# Mutations at the interface of a minibinder and a phosphoesterase

A methionine in a loop of the target, a phosphoesterase (possibly a single domain of it), lay against a strand and both helices of the 69-residue starting minibinder. All structures and binding effects described here were computed, not measured.

Target sequence: MKALILSDSHGLTELLEVISKRHREDVDLMIHCGDSELEIDAKELQGFHVVRGNCDFRGEFPEEFIHQENDVKIYATHGHLYGIKQTLQKLHYRCRELGATIACFGHSHMLGAEVIDGILFINPGSILLPRMRKEKTYAIIDTYGKSAKVIFYSIDGKELLSSSFDLNQ

Starting binder: RLIPLFLIGSPDMTDADIDAFSDEELAYLATGGDAVAFFEDWVRRIGKPLRVLFADDNNRFTTIEFPPR

That methionine was target M132. Each variant was compared with the parent sequence, the best design up to that point, and all mutations were in the binder.

## I18D

I18, in the binder's first helix, rested against target K85 and Q86. The I18D variant's predicted binding fell far below that of the parent sequence, and no reliable complex was obtained. Although aspartate could in principle pair with K85, the position probably needed nonpolar bulk more than charge.

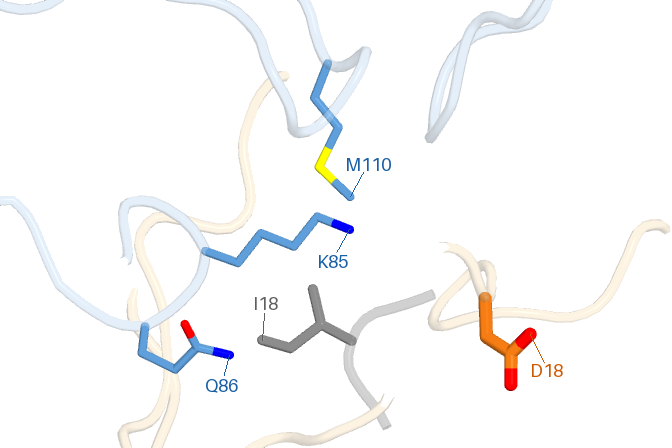
I18D overlaid on the parent pose near target K85, Q86 and M110, with the old side chain gray, the new one orange and target residues blue. These views use one predicted model apiece and draw its polar contacts as dashes; the discussion ignores those that don't recur across predictions.

## I8S

I8, in the first strand, lay against target Q86, T87 and L88. Introducing I8S was expected to make binding much weaker. The binder could not be placed with confidence, plausibly because a small, polar serine could not fill the space beside L88.

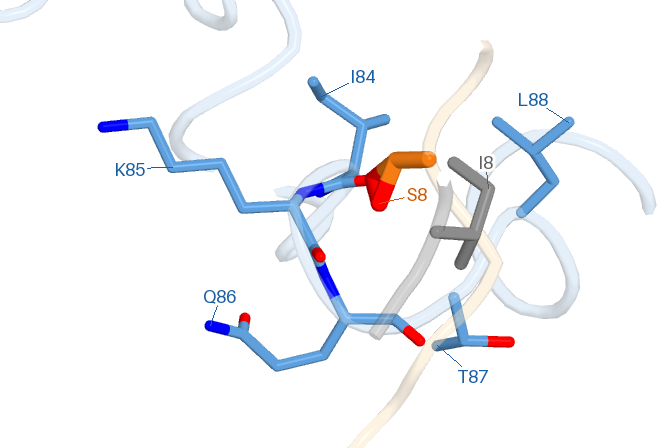
I8S beside target residues I84 through L88.

## L5V+F6V+T63L

L5 contacted target L111, R133 and L161, F6 lay along M110, L111 and G112, and T63 hydrogen-bonded to E114. Together the mutations made predicted binding much weaker, leaving no dependable pose. They shortened neighboring hydrophobic side chains and removed a hydroxyl, but these effects could not be separated.

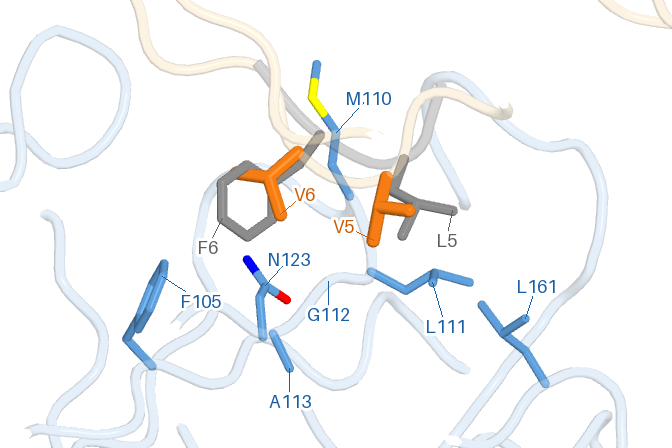
L5V and F6V overlaid on the parent pose near target M110, L111, G112 and L161.

## L5A+L7M+L29S

L5 sat against target L111, R133 and L161, L7 met M110, and L29 grazed M132. This variant was flagged for a large predicted loss of affinity. The binder moved: A5 made only glancing contacts, S29 had no lasting partner, and M7 reached target Q86 and formed a backbone hydrogen bond with L88. Binder F6 left M110 and L111 for L88 and F105, suggesting that the first strand had slipped from its seat.

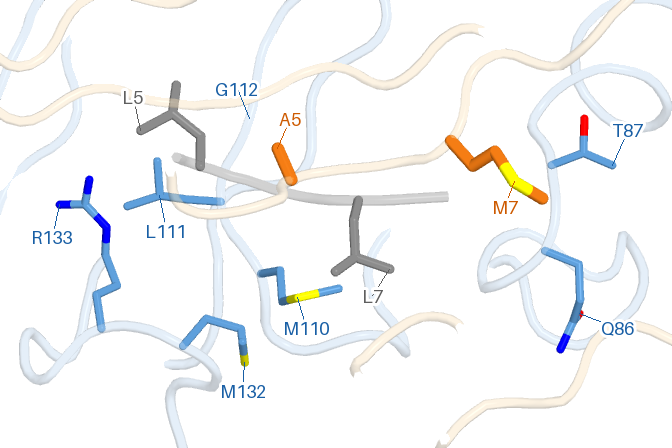
L5A and L7M with target Q86, M110, L111 and R133.

## F6G+F21L+L50T

F6 covered target M110, L111 and G112, F21 touched M132, and L50 had no consistent target partner. The models suggested that this combination weakened binding. G6 only brushed M110 and M132, L21 kept its M132 contact, and T50 gained none. Binder S10 acquired backbone hydrogen bonds to K85 and Q86, while I8 lost Q86 and T87. Removal of the aromatic ring was a likely cause, though it was not isolated.

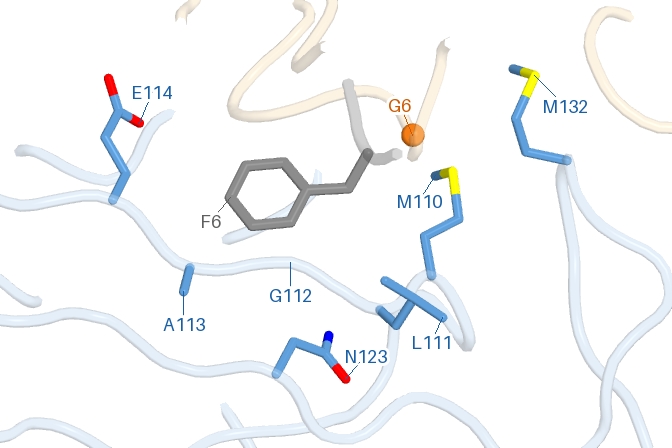
F6G with target M110, L111, G112 and M132.

## G9Y

G9, in the loop after the first strand, formed a backbone hydrogen bond with target K85. Against the target, the G9Y form was predicted to perform worse than the parent sequence. Y9 skimmed K85, Q86 and T87 without keeping that bond, and binder D15 lost its hydrogen bond to Q86 while gaining a salt bridge to R131. Glycine probably allowed a close backbone approach that tyrosine hindered.

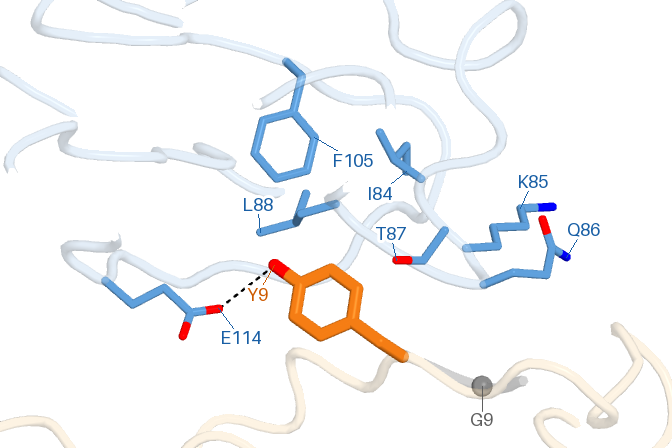
G9Y near target K85, Q86 and T87.

## D15W

D15, in the first helix, hydrogen-bonded to target Q86. The D15W variant greatly underperformed the parent sequence in predicted binding and yielded no trustworthy pose. A bulky indole was probably a poor substitute for a small carboxylate among these polar target side chains.

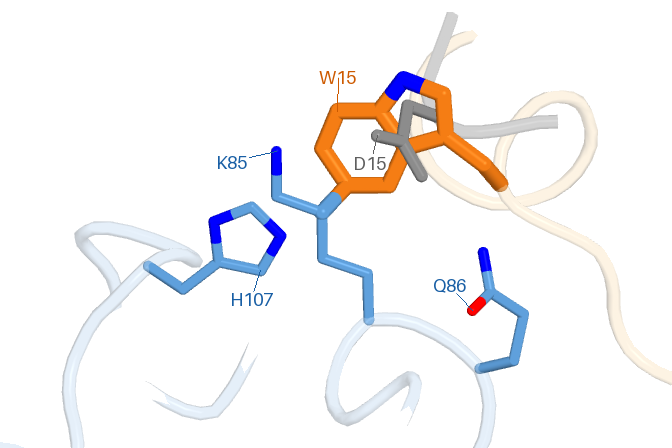
D15W with target K85, Q86 and H107.

## D15N

The same aspartate, the partner of target Q86, was replaced by its amide. D15N was expected to make binding far weaker, and again no complex was modelled reliably. Because asparagine has nearly the same size and can still hydrogen-bond, both results at this position pointed to a need for the carboxylate, perhaps owing to the nearby positive charges of target K85 and R131.

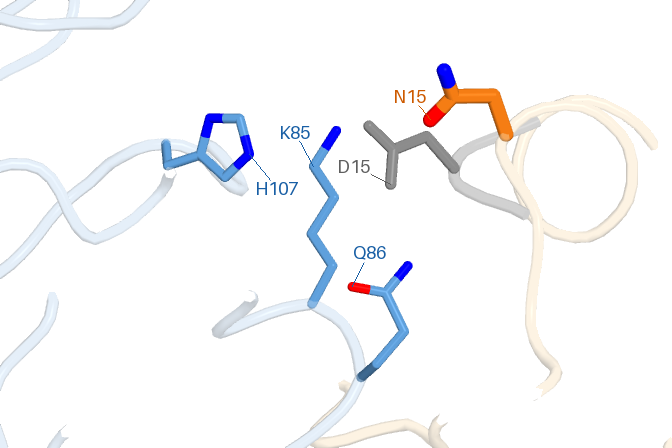
D15N overlaid on the parent pose near target K85, Q86 and H107.

## F6W

F6 lay on target M110, L111 and G112. F6W made predicted binding stronger, and this variant became the parent sequence. W6 kept those contacts and extended to F105, A113, E114, F121, I122 and N123, while binder M13 gained a hydrogen bond to Q86 involving the backbone. The larger ring apparently filled a largely hydrophobic recess among the target's strands, consistent with the poorer showing of variants carrying valine or glycine here.

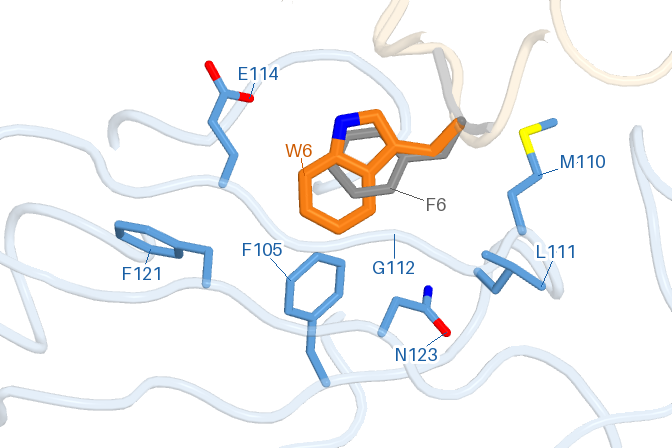
F6W with target F105, M110, L111, F121 and N123.

## F39Y+R51K+R60S

F39 contacted target M132, R51 formed a salt bridge with E114, and R60 grazed S163. The calculations flagged a large loss of affinity. Y39 retained only marginal contact with M132, S60 still grazed S163, and K51 no longer engaged the target. Lysine kept the charge but may have lacked the reach and hydrogen-bonding geometry of arginine; its share of the loss was unresolved.

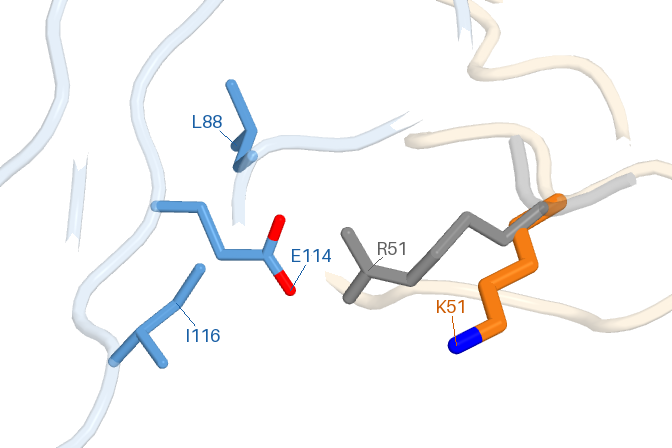
R51K with target L88, E114 and I116.

## W6G+I8R+A16R

W6 occupied the recess around target F105 and F121, I8 lay against Q86, T87 and L88, and A16 had no regular partner. The prediction was that these mutations greatly weakened binding. G6 made only slight contacts, R8 formed a salt bridge with target E114, and R16 found no partner. The new ion pair apparently could not make up for the lost hydrophobic packing.

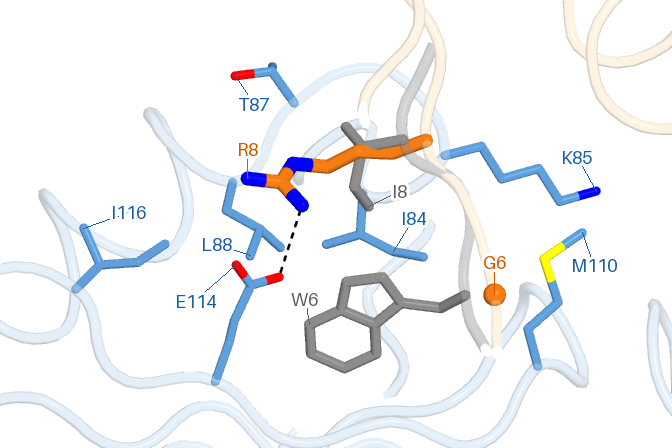
W6G and I8R with target T87, L88, M110 and E114.

## L5M+F39H+T63E

L5 touched target L111, F39 touched M132, and T63 hydrogen-bonded to E114. In the models, this form bound far worse than the parent sequence. The binder was displaced, none of the new side chains held a target contact, and W6 lost A113, E114 and F121. Repulsion between binder E63 and target E114 may have contributed, although the other mutations could also have been responsible.

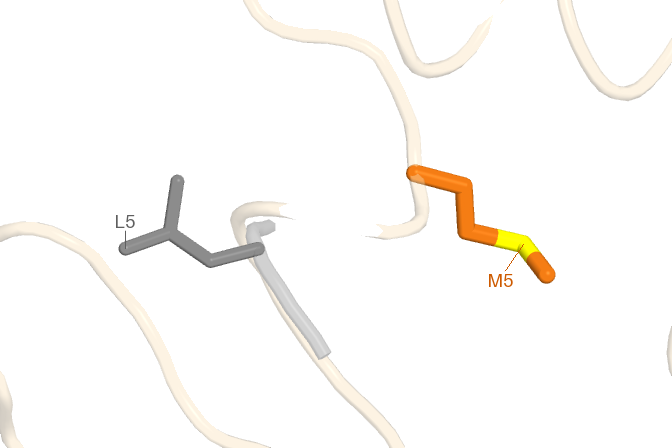
L5M, with the parent binder overlaid on the new pose and no target residue close enough to draw.

## I18V+R51K+A55I

I18 rested on target K85 and Q86, R51 paired with E114, and A55 lightly touched L161. The variant's predicted binding trailed that of the parent sequence. I55 made fuller contact with L161, but V18 merely brushed M110 and R131, and K51 again failed to hold E114. The added packing seemed insufficient to offset the losses at positions 18 and 51.

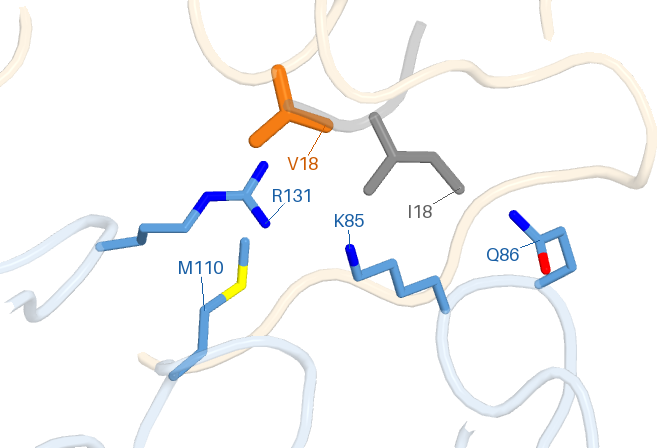
I18V with target K85, Q86, M110 and R131.

## E40A

E40, in the second helix, had no persistent contact with the target. Adding E40A was expected to leave binding about the same, and it was not carried forward. A40 likewise stayed clear of the target, which probably explained the tolerance.

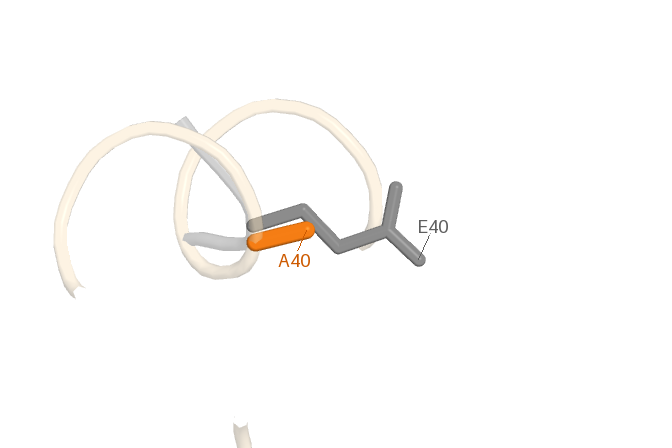
E40A, with no target residue close enough to draw.

## F21L+A35P+P67A

F21 by now only grazed target M132, while A35 in the second helix and P67 near the C terminus had no stable target contacts. The combination made predicted binding stronger and became the parent sequence. None of the new residues engaged the target. Elsewhere, W6 gained a backbone hydrogen bond with L111, D15 a hydrogen bond to H107, and D19 further contact with R131, while P4 and F39 lost M132. The effect was presumably indirect, perhaps a resettling of the binder's helices, and no single mutation could be credited.

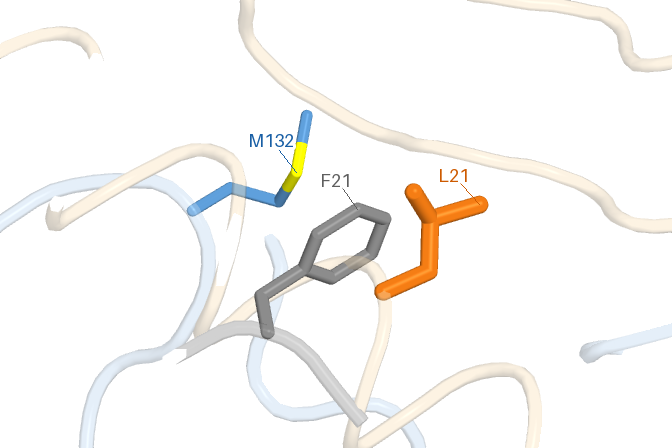
F21L near target M132.

## P4E+M13H+L53M

P4 brushed target M132 and R133, M13 hydrogen-bonded to Q86 through a backbone interaction, and L53 covered G112 and A113. This set was flagged for a steep drop in predicted affinity. No credible pose emerged, so contacts could not show which mutation was responsible.

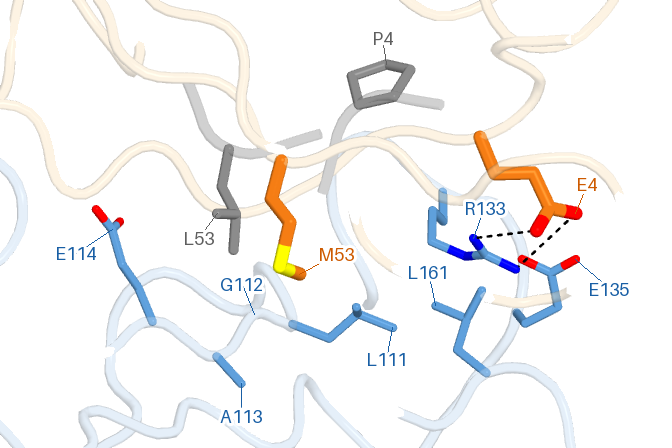
P4E and L53M with target G112, A113 and R133.

## E25F

E25, in the first helix, lay against target M132. The models suggested that E25F left binding essentially unchanged, and it was not retained. F25 also contacted M132, implying that this spot had little preference between an acidic and an aromatic side chain.

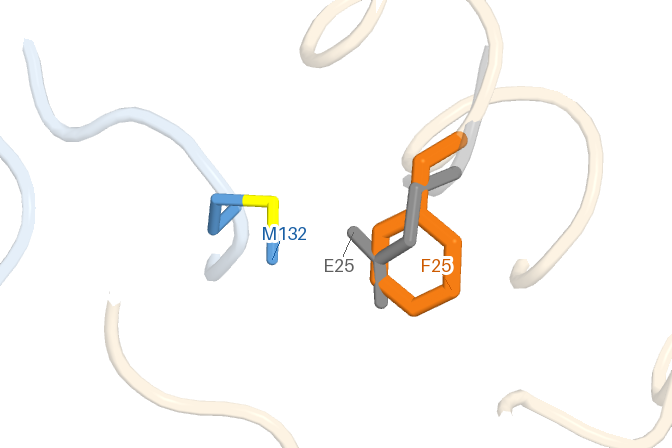
E25F beside target M132.

## Final design and preferences of the site

The best design carried F6W+F21L+A35P+P67A. It was predicted to bind far better than the starting binder, with a confidently modelled interface.

Final binder: RLIPLWLIGSPDMTDADIDALSDEELAYLATGGDPVAFFEDWVRRIGKPLRVLFADDNNRFTTIEFAPR

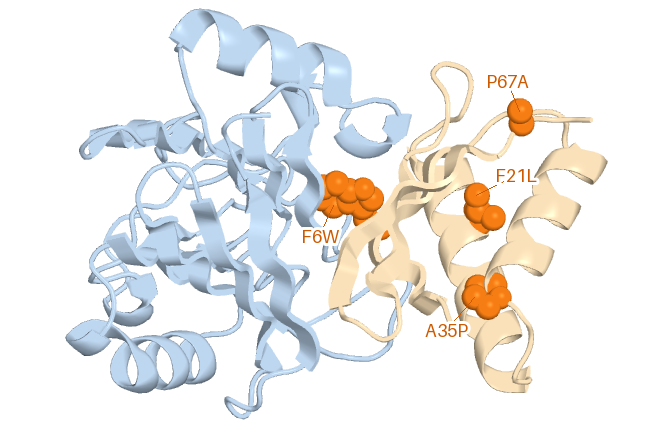
The final complex, with the target pale blue, the binder pale orange and side chains that differ from the start as orange spheres.

The predictions favored a hydrophobic first strand, with tryptophan at binder position 6 reaching target F105 and F121 and isoleucine at position 8 beside L88. L5 and L7 flanked the tryptophan, while L53 and F61 covered target A113, although none of these was varied alone.

Around this core, the models favored glycine at position 9 for the backbone bond to target K85, aspartate at 15 facing Q86 and H107, and isoleucine at 18 against K85 and Q86. Binder D19 and D23, which were never mutated, paired with target R131. R51 and T63 held target E114, and every variant that altered either fared worse, though always alongside other mutations.

The predictions argued against shrinking the hydrophobic side chains of the first strand, making positions 8 or 18 polar, adding bulk at 9, or removing the carboxylate at 15. Positions 25 and 40 tolerated the substitutions tried, and the prominent target M132 did not appear to require an aromatic partner.